Scientist: The surface our nanobody covers is a patch of strands and neighbouring loops on a T9SS type A sorting domain-containing protein from the Bacteroidota/Chlorobiota group. Both chains are numbered sequentially, without an antibody scheme.

The target, possibly one domain of that protein: MLSGDKIKFRATITDTSIFYNTAHYPDAGWVVMNVLPPILNVEEENLLSFYELAQNFPNPFNPTTKIKYQLPEPVFVTIKVYDVLGNEIETLVNEERDAGSYKIDFNGLELTSGIYYYRITAGNFSQTKKMILLK

The starting nanobody: QVQLVETGGGSVQAGDSLTLSCAASERIDSFNDIGWYRQVPGKEREPVAALSVFFDSTNYADSVEGRFTISRDNAKNTMYLRMSSLKPEDTAVYYCAANTKVLRRGRYQYWGQGTQVTVSS

In silico complex, binder last:
């Protein structure tokens, strides 16, 4: 519990005797643990996006598209493209990135028309989206 | 430094509509997110509506979805909250907010001073 300004910790062993005056700590003070009701860290409904991987646009695309994503904090980010068999086609991002909003241009010129997937991994966040190349 | 100024608050009857405006000292299209919050005295500020400029998308609190609309006019450097079908429960001080870049856990960098909306039965 937080009461007022702060939590203080100091263990004090108090002698109990038949006669107690106010037993003092030396001027070093007391362990003061103020227990406030927990601030419920209810996942506050938040209308802003934190981690996000957007659907590519345009979709379907020919042969280029943009992929947007957003990070709320510095994190190592991997974004990869896969075909329908799960084969990795390309790595778009594989590096530490600061908090921010990002765009990637993706060019499917060398690929055949079909369905592809792109997946972000950023810390504990992971999301996969489908994109459709239609030449 | 971005300054935000709300206008358009006032007293109305239940069922009425009201549009709040928030003038920004910088271009709206340079922001990442814009939004509206409200606060009833003695309670914590709560989100009402948000618009991601980056994703060009909107989100609303459940209590106002279908009744409120967040929007912007880049030419006027102004964002809006159109409130329709107002209820007494919508009585609060309304704040506009913005950020120019993503901040941790959906925090906004800049806040207006607030405008009072009062809805009578």
């Amino acid at each position: 519990m937080l009461s007022g300004d702060k939590i203080k910790f100091r263990a004090t062993i108090t002698d109990t005797s038949i006669f107690y005056n106010t037993a003092h700590y030396p001027d070093a003070g007391w362990v003061v643990m103020n227990v406030l009701p927990p601030i419920l860290n209810v996942e506050e409904e938040n209308l802003l996006s934190f981690y996000e991987l957007a659907q590519n646009f345009p979709n379907p695309f020919n042969p280029t598209t943009k992929i947007k994503y957003q990070l709320p904090e510095p994190v190592f980010v991997t974004i990869k493209v896969y075909d329908v068999l799960g084969n990795e086609i390309e790595t778009l991002v594989n590096e530490e990135r600061d908090a921010g909003s990002y765009k990637i241009d993706f060019n499917g010129l060398e690929l055949t028309s079909g369905i592809y997937y792109y997946r972000i991994t950023a810390g504990n966040f992971s999301q996969t989206k489908k994109m459709i190349l239609l030449k | 430094q971005v300054q935000l100024v709300e206008t358009g608050g006032g007293s109305v009857q239940a069922g009425d509509s009201l549009t709040l405006s928030c003038a920004a000292s910088e271009r709206i299209d340079s922001f990442n997110d814009i939004g509206w919050y409200r606060q009833v005295p003695g309670k914590e500020r709560e989100p009402v509506a948000a618009l991601s400029v980056f994703f060009d998308s909107t989100n609303y609190a459940d209590s106002v979805e279908g009744r409120f609309t967040i929007s912007r006019d880049n030419a006027k450097n102004t964002m809006y909250l159109r409130m329709s079908s107002l209820k007494p429960e919508d009585t609060a001080v309304y704040y506009c907010a913005a950020n120019t870049k993503v901040l941790r856990r959906g925090r906004y960098q800049y806040w207006g001073q607030g405008t009072q909306v009062t809805v009578s039965s």

Colleague: Every structure and binding effect here is computed, and none is an experimental measurement. Each mutant is compared with the incumbent, the best design so far.

Scientist: Say we engineer G106S into the binder's CDR3. Gain, loss, or no real change?

Colleague: No real change is predicted, so the incumbent stays. The glycine only grazes target N46, L48 and F50, and serine finds no steady partner. Binder R105 loses its packing on F50, apparently at little cost.

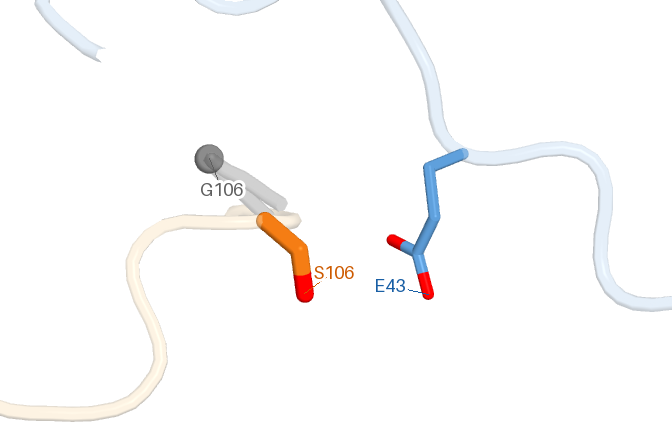
G106S near target E43, with the old binder overlaid on the new pose; close-ups show old side chains gray, new ones orange and target residues blue. Each close-up shows one of several predicted models, with close polar atoms joined by dashes; the text follows the consensus of the predictions, so the two can differ.

Scientist: Claim: A50S, in CDR2, makes a better binder. Agree or disagree?

Colleague: Disagree; predicted binding is worse. Alanine packs against target L47, whereas the serine mutant cannot be placed confidently. A hydroxyl probably suits that greasy contact less than a plain methyl does.

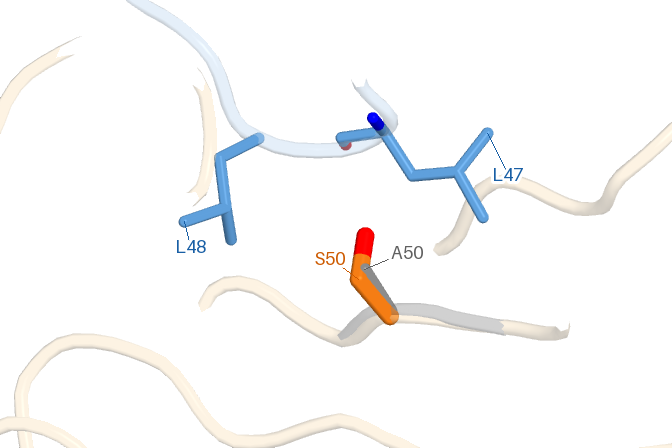
A50S on the earlier pose, beside target L47 and L48.

Scientist: Is F54V, also in CDR2, a gain or a loss?

Colleague: A loss, by the prediction. The phenylalanine lies against target K68, S101, Y102 and K103, and its backbone hydrogen-bonds to K68. With valine the pose becomes uncertain, plausibly because the short branched side chain cannot span that surface.

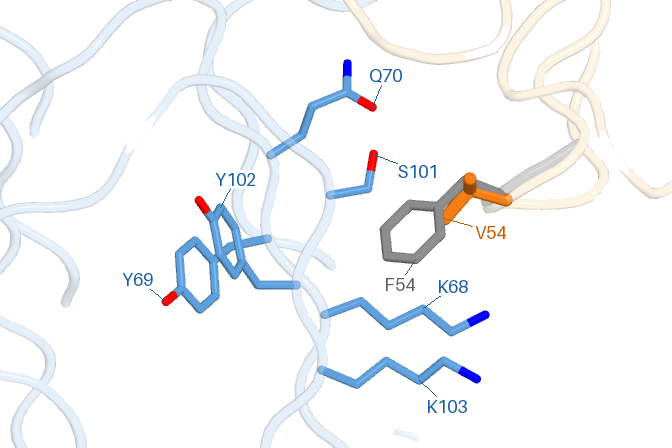
F54V on the earlier pose, with target K68–Q70 and S101–K103.

Scientist: Does N59V in CDR2 sacrifice binding strength?

Colleague: No, computed strength is preserved, and the incumbent stays. Asparagine packs on target L47 and hydrogen-bonds to its backbone. Valine gives up the bond but touches both L47 and L48, which may compensate. Binder R105 again leaves target F50.

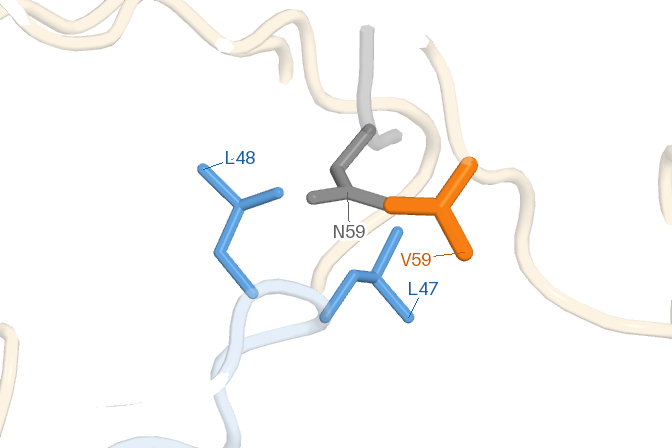
N59V beside target L47 and L48.

Scientist: Compare the CDR3 mutant carrying V102P, L103W and Q109E with the incumbent. Which binds more tightly?

Colleague: The mutant is predicted to, and becomes the incumbent. The pose shifts, and proline keeps valine's contacts with target Q70 and G100 while exchanging P72 for L71. Tryptophan brushes target F50 as well as the P72 that leucine grazed. Position 109 has no steady contact either way. Proline may stiffen the loop, but no single swap can take the credit.

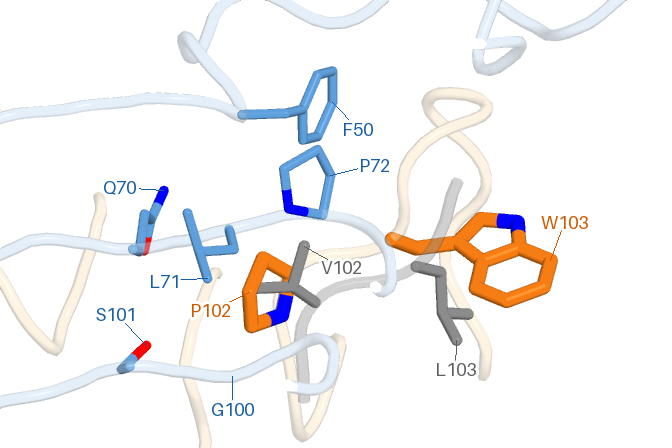
V102P and L103W, old binder overlaid on the new pose, with target F50, Q70–P72, G100 and S101.

Scientist: Claim: F55L in CDR2 and the new incumbent bind about equally. True or false?

Colleague: False; modelled binding is far worse. The ring rests on target E52, A54, K68, Y69 and Q70, and leucine yields no reliable pose. Hydrophobicity alone seems insufficient; the broad, flat shape probably matters.

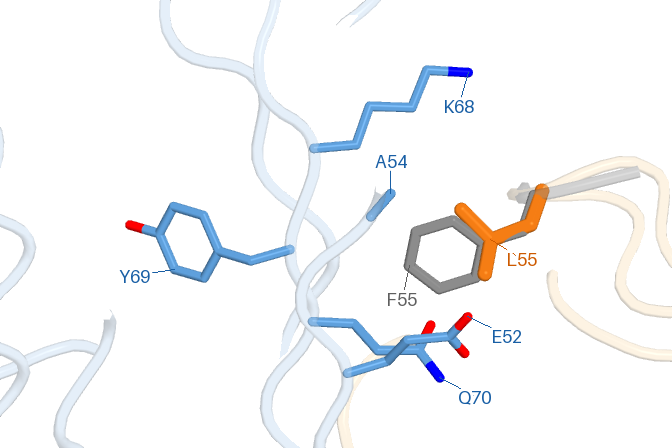
F55L on the earlier pose, with target E52, A54 and K68–Q70.

Scientist: Say we put D33V into CDR1. Gain, loss, or no real change?

Colleague: A large predicted loss. Aspartate packs on target L48, so valine might look a natural partner, yet the complex no longer settles into a trustworthy arrangement. That one contact doesn't explain it.

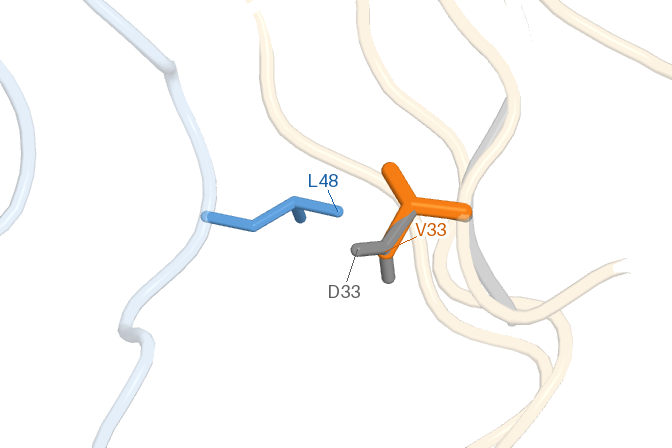
D33V on the earlier pose, beside target L48.

Scientist: Claim: combining D33E, S52R and G106L improves binding. Agree or disagree?

Colleague: Disagree; it is expected to be far worse. Binder D33 and CDR2's S52 both sit against target L48, while G106 skims target E44, E45, N46 and F50. All three grow, and the pose becomes doubtful. Crowding is plausible, but we can't assign the blame.

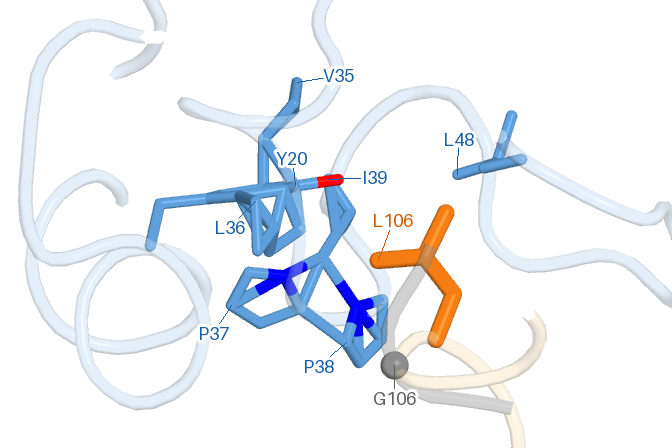
G106L with target Y20, V35–I39 and L48.

Scientist: Would you call F55Y with R105V and R107H a gain or a loss?

Colleague: A large loss in the model, with no dependable pose. Tyrosine adds a hydroxyl to the closely packed binder F55. The CDR3 arginines lightly touch the target, R105 at E43 and E44 and R107 at N41 through E43, so replacing them removes positive charge near an acidic loop. Either could hurt.

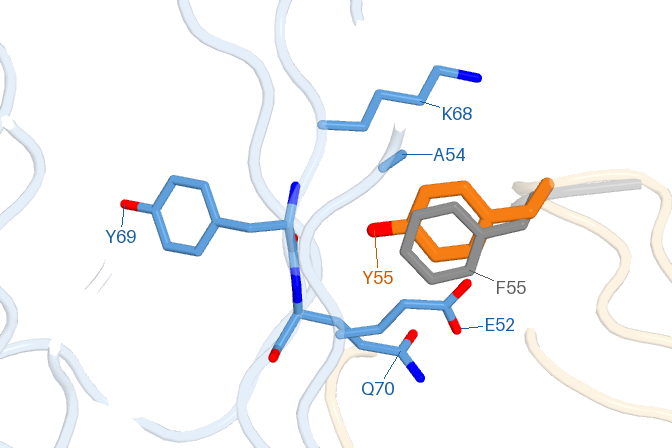
F55Y on the earlier pose, with target E52, A54 and K68–Q70.

Scientist: Does S52N alone sacrifice binding strength?

Colleague: Yes, predicted strength falls steeply. Serine fits against target L48, and asparagine leaves the binder's placement unresolved. Together with the earlier mutant containing S52R, that suggests little room for a larger side chain.

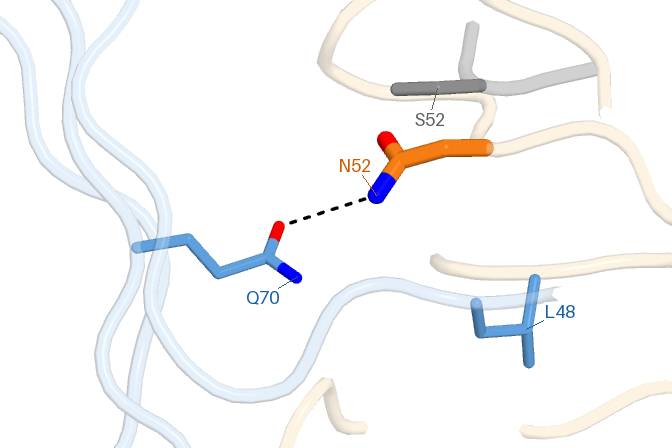
S52N with target L48 and Q70.

Scientist: Which binds more tightly, S57R in CDR2 or the incumbent?

Colleague: S57R, the prediction says, so it takes over. Serine has no steady contact, but arginine reaches target E52 and forms a salt bridge, the likely source of the gain. The pose shifts, bringing binder Y108 onto target L48. Meanwhile binder framework residues Y37 and P47 lose their contacts with target E45, and binder A50 leaves L48.

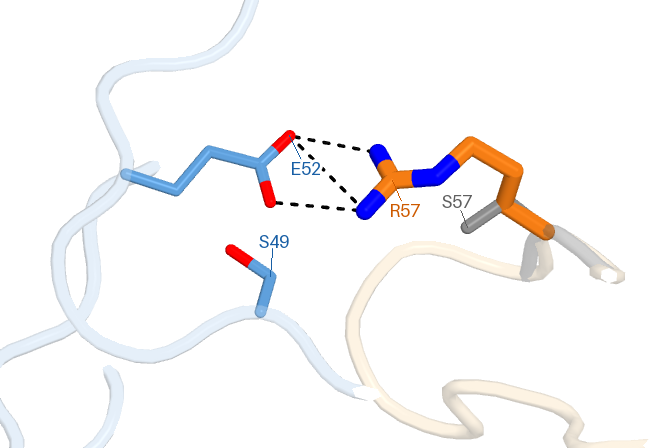
S57R, old binder overlaid on the new pose, with target S49 and E52.

Scientist: Claim: P102I and this incumbent bind about equally. True or false?

Colleague: False; computed binding is far worse. Proline nestles against target Q70, L71 and G100, and isoleucine gives no convincing pose. Valine worked there in the starting design, so proline isn't the only option, but this version of the loop may need its compactness or rigidity.

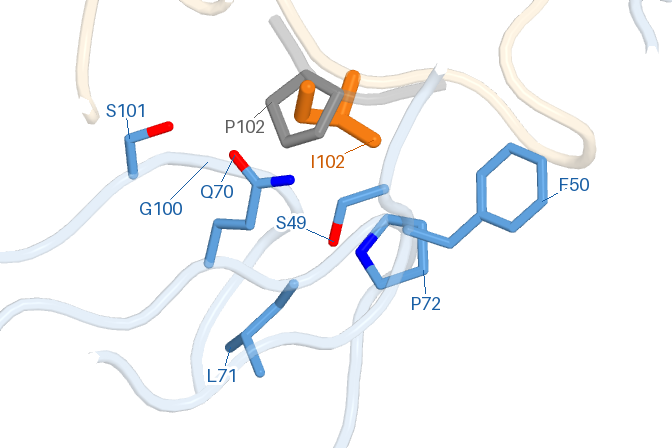
P102I on the earlier pose, with target S49, F50, Q70–P72, G100 and S101.

Scientist: Say we engineer in G106Y. Gain, loss, or no real change?

Colleague: A predicted loss. Glycine grazes target L48 and F50, whereas tyrosine reaches target P37 in a shifted pose. Binder R57 gains a hydrogen bond to target S49, and binder R107 a salt bridge to target E44, but binder R104 loses its bridge to target E73. Since serine was tolerated, bulk may be what disturbs the loop.

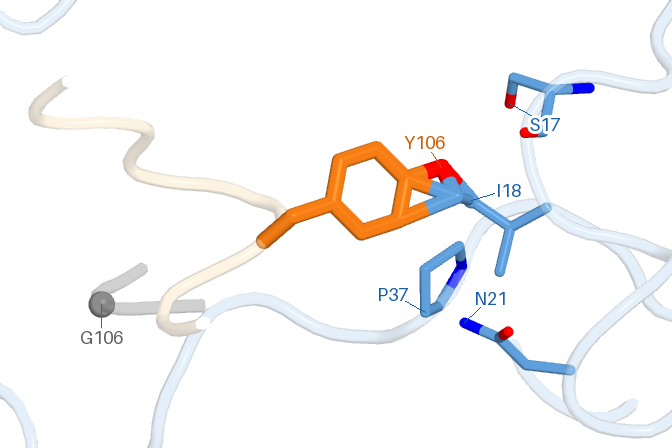
G106Y, old binder overlaid on the new pose, with target S17, I18, N21 and P37.

Scientist: Claim: N99S in CDR3 beats the incumbent. Agree or disagree?

Colleague: Agree; it is predicted to bind far better and becomes the incumbent. Asparagine only brushes target L48 and serine has no steady contact, so the benefit looks indirect. The pose shifts: binder Y37 again hydrogen-bonds to the backbone of target E45, binder P47 packs on E45, and binder A50 returns to L48. Binder N32 loses its hydrogen bond to target Q70, and binder Y108 its packing on L48. Perhaps the smaller residue lets the framework seat better.

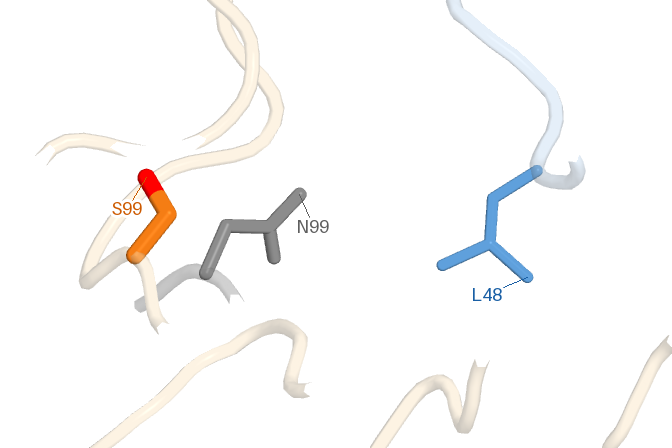
N99S beside target L48.

Scientist: Is R104Y, in the same loop, a gain or a loss?

Colleague: A large predicted loss. Arginine packs on target F50, P72 and E73, makes a backbone-to-backbone hydrogen bond with P72, and forms a salt bridge with E73. Tyrosine merely skims F50 and P72. New packing between binder Y37 and target E44 apparently cannot replace that anchor.

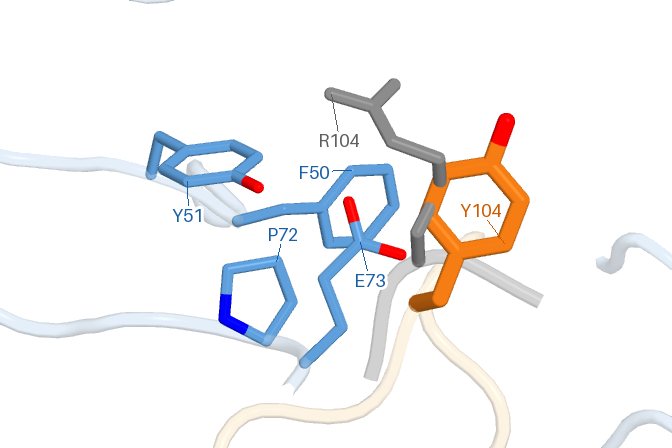
R104Y with target F50, Y51, P72 and E73.

Scientist: Does N32A in CDR1 sacrifice binding strength?

Colleague: Yes, heavily, in the model. The asparagine hydrogen-bonds to target S101, which alanine's methyl cannot do, and the mutant has no secure pose. That bond may help position CDR1.

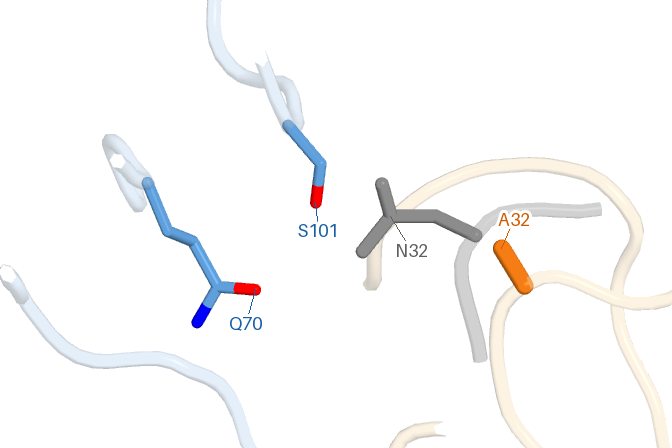
N32A with target Q70 and S101.

Scientist: Which binds more tightly, the incumbent or a mutant with S52N, W103I and Y108M?

Colleague: The incumbent, by a wide predicted margin. Binder S52 packs on target L48 and binder W103 on target A99, while binder Y108 lightly touches target N46 and L48. The mutant cannot be positioned reliably. S52N was already damaging alone, so this says little about the two aromatics.

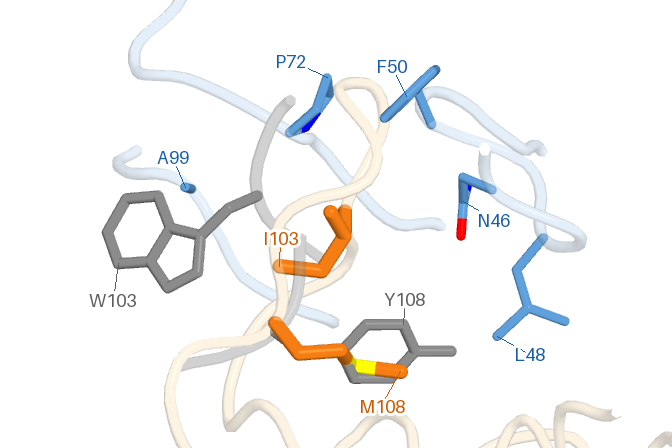
W103I and Y108M on the earlier pose, with target N46, L48, F50, P72 and A99.

Scientist: Claim: F55E and the incumbent bind about equally. True or false?

Colleague: False; expected binding is far worse, and the pose is uncertain. Glutamate removes the ring lying across target E52, A54 and K68 through Q70, and puts negative charge near E52. Leucine also fared badly, so losing the ring is the likelier shared cause.

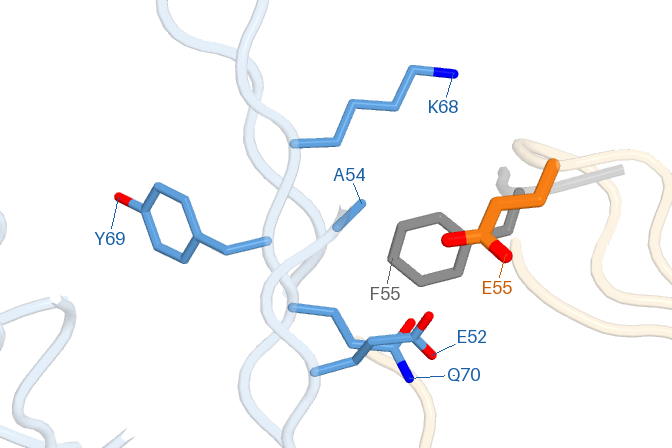
F55E on the earlier pose, with target E52, A54 and K68–Q70.

Scientist: Which design comes out best overall?

Colleague: The one carrying S57R, N99S, V102P, L103W and Q109E. It is predicted to bind far better than the start, with a confidently modelled interface.

Its sequence: QVQLVETGGGSVQAGDSLTLSCAASERIDSFNDIGWYRQVPGKEREPVAALSVFFDRTNYADSVEGRFTISRDNAKNTMYLRMSSLKPEDTAVYYCAASTKPWRRGRYEYWGQGTQVTVSS

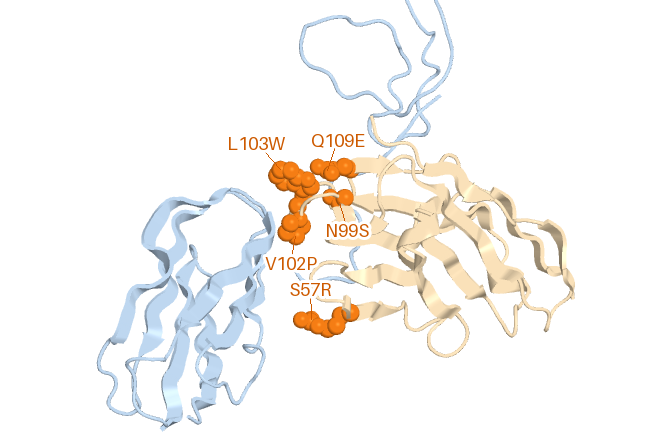
The final complex, with the target pale blue, the binder pale orange and side chains changed from the start as orange spheres.

Scientist: So what does this target want from a binder?

Colleague: The predictions favor phenylalanines at binder positions 54 and 55, covering the strands around target K68, with binder N32 hydrogen-bonding to target S101 and a compact proline at binder 102 against target Q70 and G100.

They also favor arginines facing the target's glutamates: binder R57 to E52 and binder R104 to E73. Binder R45 and R105 bridge to target E44 and E43 too, though neither is tested alone.

Around target L47 and L48, they favor small residues, namely binder A50, S52 and S99, along with binder D33. Binder 59 accepts asparagine or valine, and 106 glycine or serine. What they disfavor is bulk at binder 52 or 106, a hydroxyl at 50, valine at 33, and giving up either phenylalanine ring, the N32 amide or the R104 anchor.